Q: The target is a putative ester cyclase from Kribbella: MDHETAEDFYRRYMERCNAHRFDELDEFVHQDVRINDEPAGLDQYAAGLRAMVAPFVDYRWQVLELLVDGDRLAARFNDTGVLRDGRKLETQEFAVYHLDDGKIAEVRGVWVKADTSVLNQLDDA

The starting nanobody, numbered sequentially like the target, is: QVQLVESGGGLVQVGGSLRLSCVVSGSTINNAVLGWYRQAPGKRREMVADILMFDMTLYAGSVKGRFTISRDNAKKTSYLQMNNVKPEDTGVYYCRLASDSAYWGQGTQVTVSS

A model of the two together, with the target as the first chain:
């Protein structure tokens, strides 16, 4: 896959993720996708993304860099989220991907840091 | 059939430690979203700790720095290490596995005594 085709694929994939349309990832992700070297599958991958955004009123991945080498992609993100009480999370994420037949077959990800105080009891200020 | 079974609850003194375990059967927990929630009498169930995608961990502000969530994929087990416990940590603790639906354990009682 050439660089421009990989960039277009990844841009469309991230648009789908940022729309939180996780039941529509089969265009981009293999049914048998592996996560961090473990078997997982598309249903588990989609469920992970849903669970990640669930505490937030708004969660967004902003791609800061994309590197392409054939069927491998590496992305760096600035992730932002807004909780219902207005508190904000901002952190960086790295992910590397292996594409097989034009779809994500493997993903490995890591976080630089996360705000571990994201959720308190909802009924206090 | 997915089942989650908590254990390790009980009576613990203020300032003490307790480790909760959640054994999952009928599913792998590899790369799964796992959580621990708690409910005190008369209150709604609240999140305590989550392991999210790529092992991102989130904690309620009230437990940050005192509790640690972890997993052992080979044993299909999620753990909650509770250190320096306080009276407000008293409640029923539930483990959670998230997939296309949520699965919950039966809960284990933790009671912090002065």
């Amino acid at each position: 896959m050439d660089h421009e085709t990989a960039e277009d694929f990844y841009r469309r994939y991230m648009e789908r993720c940022n729309a939180h349309r996780f039941d529509e990832l089969d265009e981009f992700v293999h049914q048998d996708v592996r996560i961090n070297d473990e078997p997982a599958g598309l249903d588990q991958y989609a469920a992970g993304l849903r669970a990640m955004v669930a505490p937030f009123v708004d969660y967004r991945w902003q791609v800061l860099e994309l590197l392409v080498d054939g069927d491998r992609l590496a992305a760096r993100f600035n992730d932002t989220g807004v909780l219902r009480d207005g508190r904000k999370l901002e952190t960086q994420e790295f992910a590397v991907y292996h594409l097989d037949d034009g779809k994500i077959a493997e993903v490995r990800g890591v976080w630089v840091k996360a705000d571990t105080s994201v959720l308190n009891q909802l009924d206090d200020a | 059939q997915v089942q989650l079974v908590e254990s390790g609850g009980g009576l613990v003194q203020v300032g003490g430690s307790l480790r909760l375990s959640c054994v999952v059967s009928g599913s792998t927990i590899n790369n799964a979203v796992l959580g621990w929630y708690r409910q005190a009498p008369g209150k709604r169930r609240e999140m305590v700790a989550d392991i999210l995608m790529f092992d991102m961990t989130l904690y309620a502000g009230s437990v940050k720095g005192r509790f640690t969530i972890s997993r052992d994929n080979a044993k299909k087990t999620s753990y909650l290490q509770m250190n320096n416990v306080k009276p407000e940590d008293t409640g029923v603790y539930y483990c959670r596995l998230a997939s296309d639906s949520a699965y919950w354990g039966q809960g284990t009682q933790v009671t912090v005594s002065s």

A: Everything said here about structures and binding comes from computational prediction rather than measurement.

Q: Are the binder substitutions S99L and D100P deleterious to binding?

A: No, they are predicted to be advantageous, and both enter the working design. The old CDR3 residues only graze target A47. In a shifted pose, L99 rests on target Q44, and P100 on D43 and A47. Nonpolar side chains may suit this helix, and removing a negative charge near D43 could also help.

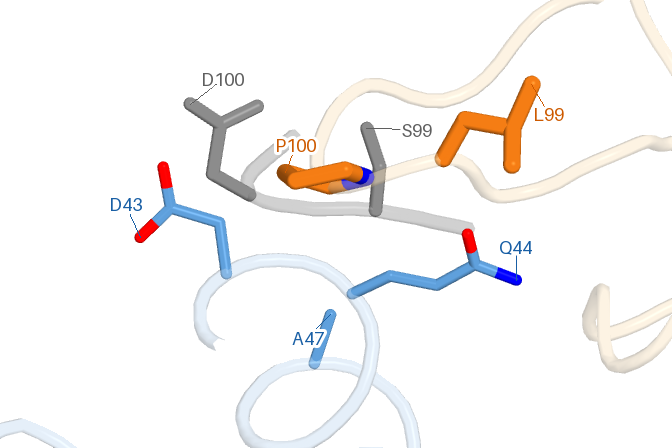
S99L and D100P beside target D43, Q44 and A47, with old side chains gray, new ones orange and target residues blue. Only one of the repeated predictions is pictured each time, with dashes for its possible hydrogen bonds; only those that persist from model to model count as bonds in the text.

Q: Choose one label for N30R, T57S and Y59I: beneficial, detrimental or neutral.

A: Detrimental, as modelled. R30 trades asparagine's hydrogen bond to target E38 for a salt bridge, while binder positions 57 and 59 make little contact before or after. The contacts don't explain the decline.

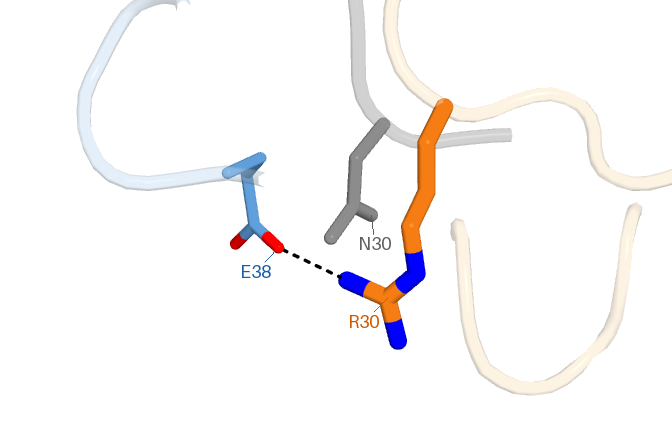
N30R beside target E38.

Q: Where does the N31G, Y59F variant stand relative to the working design?

A: Behind it in predicted binding. Binder N31 packs on target I35 and hydrogen-bonds to its backbone and to Q44. Glycine, lacking a side chain, only brushes them, and F59 has no steady contact. The pose shifts, costing binder M53 its backbone bond to target W111. The emptied space beside I35 may be responsible.

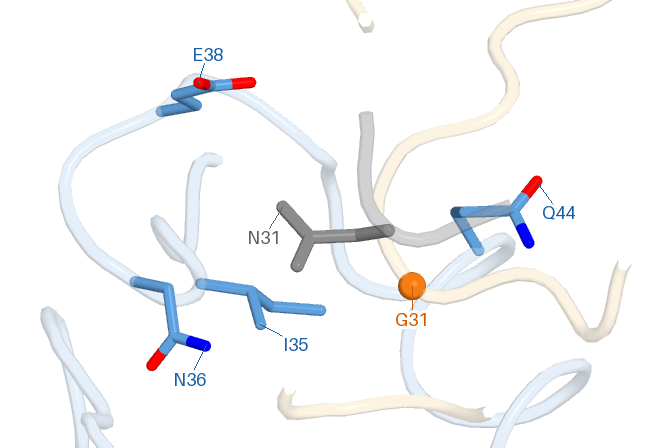
N31G with target I35, N36, E38 and Q44.

Q: Does binding survive M53E and L58F intact?

A: No, it is predicted to weaken sharply, with no reliable pose. Binder M53 lies against target Y45, G48, L49 and M52, a largely nonpolar patch where burying a charge should be costly. Replacing L58, which touches target P55, may also contribute.

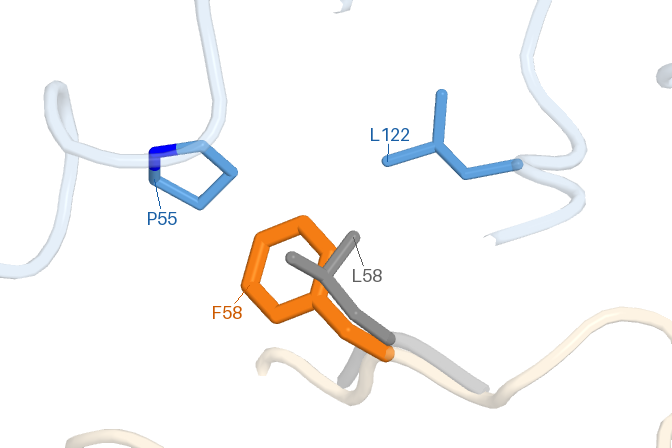
L58F near target P55 and L122, overlaid on the earlier pose.

Q: If V33I and L58Y were adopted, would they be worth keeping?

A: No, predicted binding falls steeply and the binder's placement becomes uncertain. Binder V33 sits on target A51, and L58 on P55. Both replacements are larger, so crowding is plausible at either site.

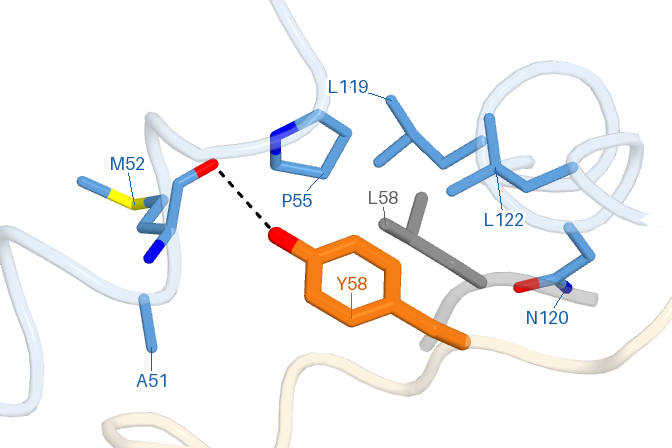
L58Y with target A51, M52, P55, L119, N120 and L122.

Q: Do N30Y, A32L and F54L harm binding?

A: Yes, severely in the prediction, which yields no trustworthy pose. The variant replaces binder N30, hydrogen-bonded to target E38, enlarges A32 beside Q44, and removes the F54 ring from I35, N36, E93 and G109. Their effects cannot be separated.

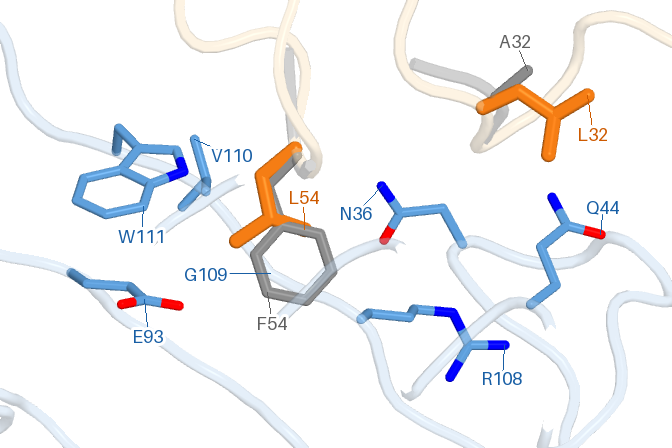
F54L and A32L overlaid on the earlier pose, near target N36, Q44, E93 and R108 through W111.

Q: Are L52E, Y59S and P100L beneficial, detrimental or neutral?

A: Strongly detrimental by prediction, with no dependable pose. Binder Y59 only grazes the target, but P100 packs on D43 and A47, and L52 on A51. Putting a carboxylate against that nonpolar alanine is one likely problem.

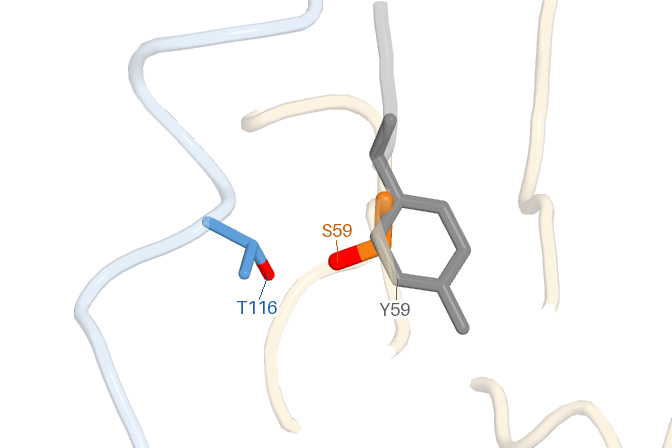
Y59S near target T116.

Q: How does N31L with L52F compare with the working design?

A: It is predicted to be far ahead and becomes the working design. L31 gives up asparagine's hydrogen bonds but packs on target I35 and Q44. F52 moves from leucine's contact with target A51 to M52, P55 and F56, a hydrophobic patch suited to a ring. As the pose shifts, binder F54 gains target W111 and L58 gains L83. Better nonpolar burial probably explains the pair's advantage.

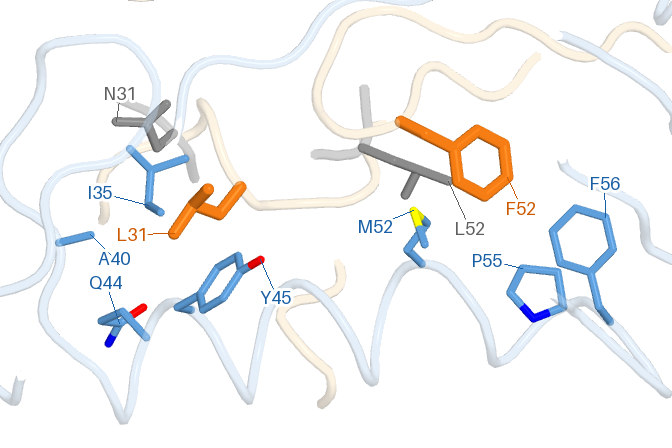
N31L and L52F with target I35, A40, Q44, Y45, M52, P55 and F56.

Q: Does binding stay intact with V33W, D55M and M56F?

A: No, modelled binding is much weaker. W33 leaves target A51 for M52, P55 and L122, while M55 reaches N36. Binder residue 56 loses target F56 and L89, settling on G109 through W111. The added bulk seems to displace the binder, whose L31 loses I35 and whose F52 loses P55.

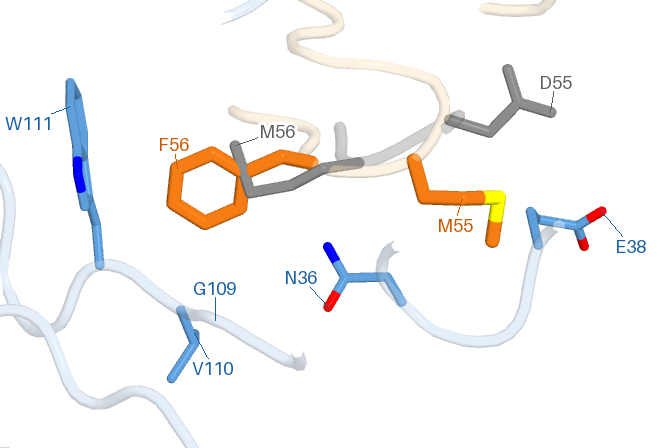
M56F and D55M near target N36, E38 and G109 through W111, with the old binder overlaid on the new pose.

Q: Would V33T and S101K be worth keeping?

A: Not especially; predicted binding barely changes, so the working design stands. Threonine, about valine's size, keeps the packing on target A51 and hydrogen-bonds to its backbone. Binder position 101 has no steady contact either way. The new bond may only repay the cost of taking a hydroxyl out of water.

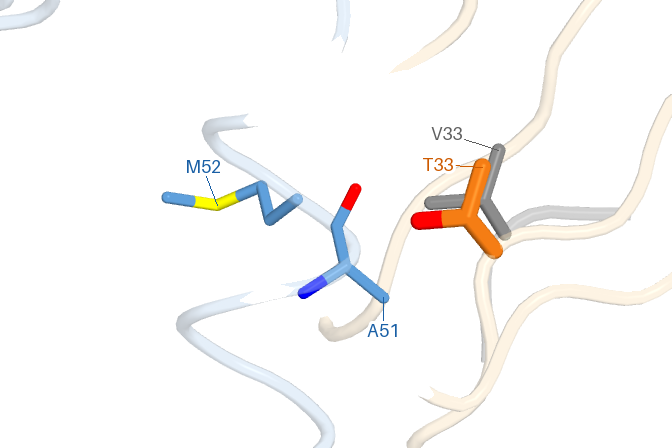
V33T beside target A51 and M52.

Q: Are L31R, F52E and L99T deleterious?

A: Yes, the predicted loss is large, and no convincing pose emerges. Binder side chains resting on target I35, the M52 patch and A47 all become charged or polar, which probably sacrifices hydrophobic packing.

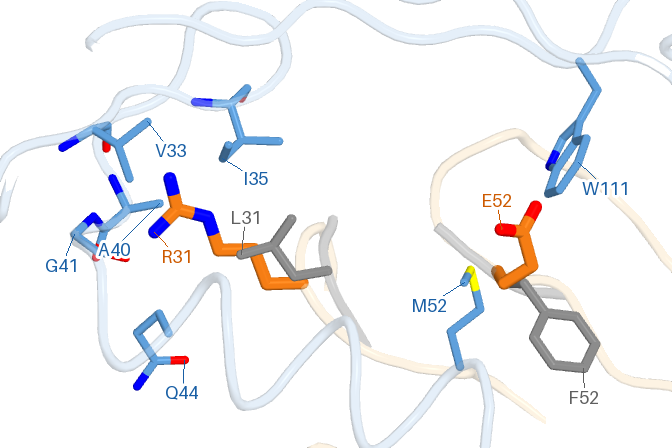
L31R and F52E overlaid on the earlier pose, near target V33, I35, A40, G41, Q44, M52 and W111.

Q: Which label fits F54L with Y59K: beneficial, detrimental or neutral?

A: Detrimental, by a wide computed margin. L54 still touches target G109 through W111 and adds a backbone hydrogen bond to W111, but loses phenylalanine's reach to I35 and N36. Binder residue 59 also loses its backbone bond to target R87, where lysine brings like charges together. Either could matter.

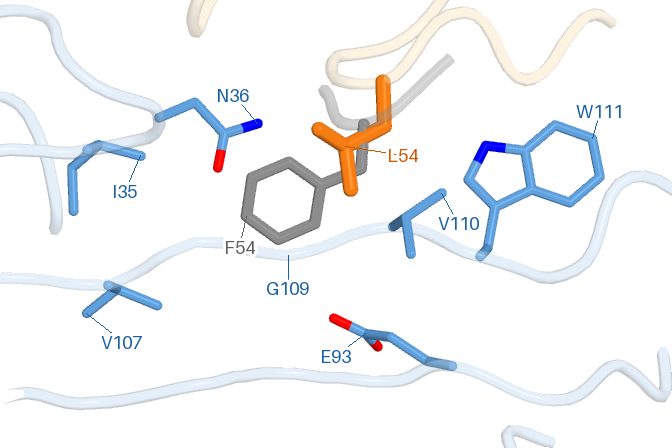
F54L with target I35, N36, E93, V107 and G109 through W111.

Q: Where does the L31F, F52I, P100A variant stand?

A: Far behind the working design, as predicted. F31 adds target E38, P39 and A40 to leucine's contacts, but I52 keeps only M52, losing P55 and F56. A100 merely skims target A47, where proline covers A47, R50 and A51. Those losses may outweigh the ring's extra contacts.

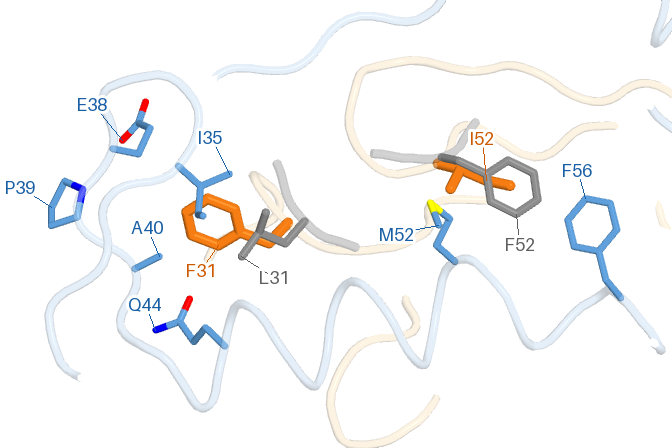
L31F and F52I with target I35, E38, P39, A40, Q44, M52 and F56.

Q: Does binding survive N30F, V33T and P100R?

A: Yes, and it is predicted to improve, so all three join the working design. F30 extends asparagine's contact with target E38 to the nonpolar I35 and A40. T33 again bonds to the A51 backbone, and R100 exchanges proline's packing for a salt bridge with target D43. Since V33T was neutral alongside S101K, the other two seem likelier sources of the gain.

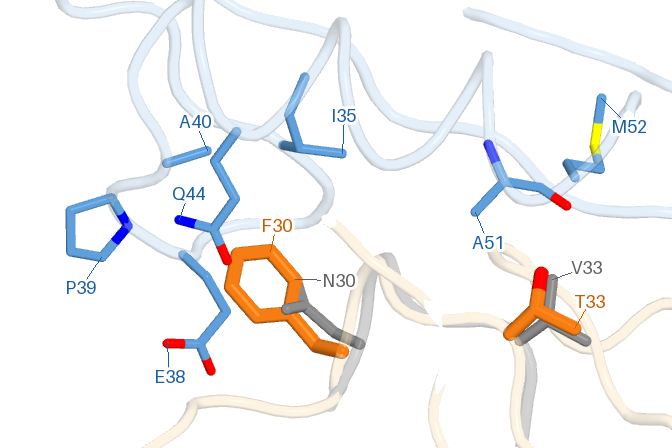
N30F and V33T with target I35, E38, P39, A40, Q44, A51 and M52.

Q: If T33E and T57A were adopted, would they help?

A: No, predicted binding declines greatly. E33 loses threonine's packing and hydrogen bond at target A51, while binder position 57 has little contact to lose. Binder M56 and L58 also part from target L89 and L83. A long, charged side chain probably fits poorly against the helix.

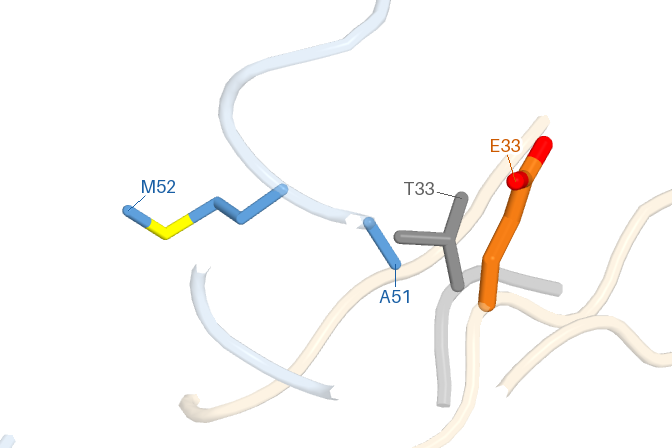
T33E beside target A51 and M52.

Q: Are F30Y, L58S and A98G deleterious?

A: Yes, heavily so in the model, which finds no reliable pose. Y30 adds a hydroxyl to the ring lying on target I35, E38 and A40, and G98 removes a methyl group near A51. Serine is probably too small and polar to replace binder L58 against target F56 and L83, though its share is unknown.

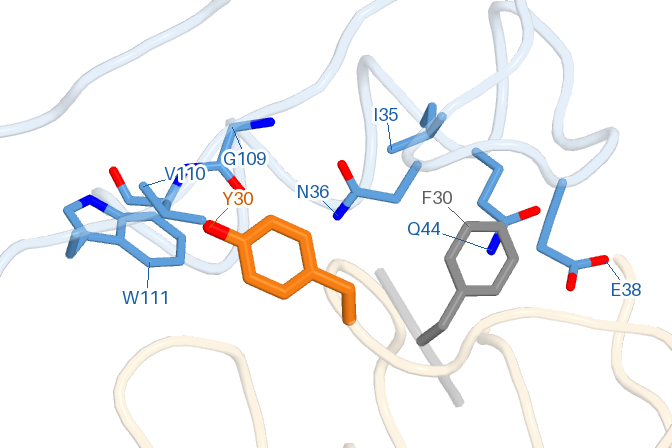
F30Y with target I35, N36, E38, Q44 and G109 through W111.

Q: Choose a label for F30Q, L31V and F52L: beneficial, detrimental or neutral.

A: Detrimental, according to the prediction. Q30 keeps target E38 and bonds to the P39 backbone, but loses I35 and A40. V31 retains leucine's partners, while L52 keeps only target M52. Binder R100 also loses its salt bridge. Reduced hydrophobic coverage is a plausible cause.

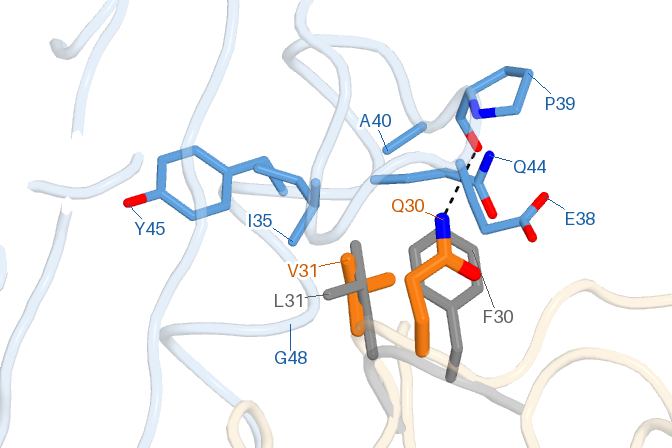
F30Q and L31V with target I35, E38, P39, A40, Q44, Y45 and G48.

Q: Where does F52L with A98L stand against the working design?

A: Level with it in predicted binding, and neither substitution is kept. L52 holds target M52 and F56 but releases P55, which binder L58 picks up. L98 packs on target A51, which alanine only grazes. The ring at 52 therefore looks replaceable, perhaps when neighbors compensate.

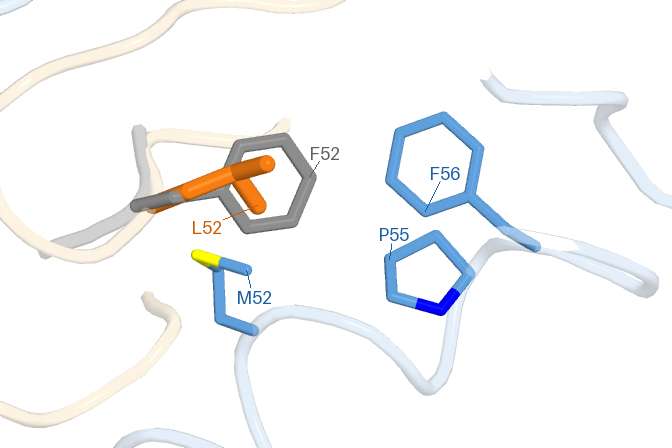
F52L with target M52, P55 and F56.

Q: Does binding come through L31F, F52Y and A98Y intact?

A: No, it is expected to weaken greatly. F31 adds target E38, A40 and Y45, Y52 loses F56, and Y98 packs on A51. Meanwhile, binder F30 loses its packing on A40 and T33 on A51, and T28 loses a hydrogen bond to Q44. The larger residues may be displacing their neighbors.

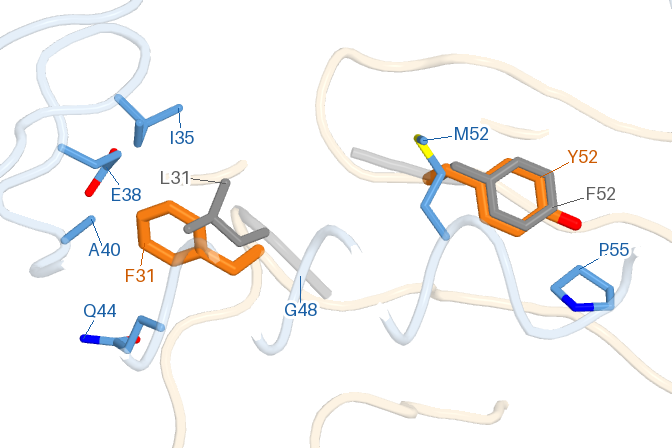
L31F and F52Y with target I35, E38, A40, Q44, G48, M52 and P55.

Q: Which design is best overall?

A: The working design carrying N30F, N31L, V33T, L52F, S99L and D100R relative to the start. It has a confidently modelled interface and far better predicted binding. Its sequence is: QVQLVESGGGLVQVGGSLRLSCVVSGSTIFLATLGWYRQAPGKRREMVADIFMFDMTLYAGSVKGRFTISRDNAKKTSYLQMNNVKPEDTGVYYCRLALRSAYWGQGTQVTVSS

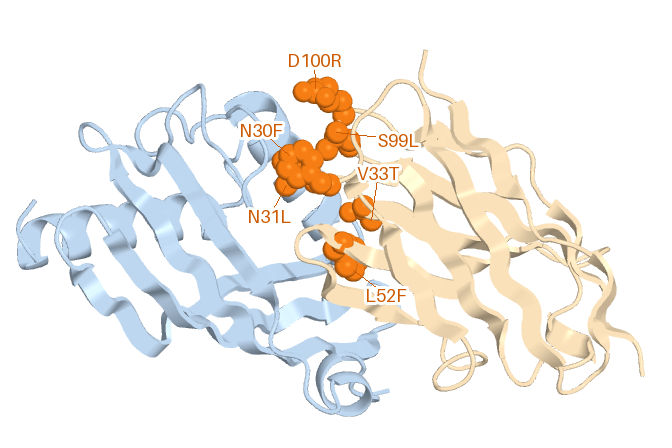
The final complex, with the target pale blue, the binder pale orange and side chains that differ from the start as orange spheres.

Q: What does this target want from a binder?

A: The predictions favor a hydrophobic core with a few polar anchors. In CDR1, they favor F30 and L31 over target I35, and a compact valine or threonine at 33 against A51.

In CDR2, position 52 suits phenylalanine, or leucine alongside L98, on the target's M52 patch. Binder M53 lies on target Y45, G48, L49 and M52, F54 spans I35 to W111, M56 reaches L89 and W111, and L58 covers F56 and L83. In CDR3, L99 rests on target A47, and R100 pairs with D43. Further hydrogen bonds link binder T28, Y59 and K64 to target Q44, R87 and S117.

The predictions disfavor charges at binder positions 31, 33, 52 and 53, shrinking F54, replacing L58, and large rings at 31 or 33. These preferences come from combined substitutions, so each is an inference, and extra contacts alone do not ensure better predicted binding.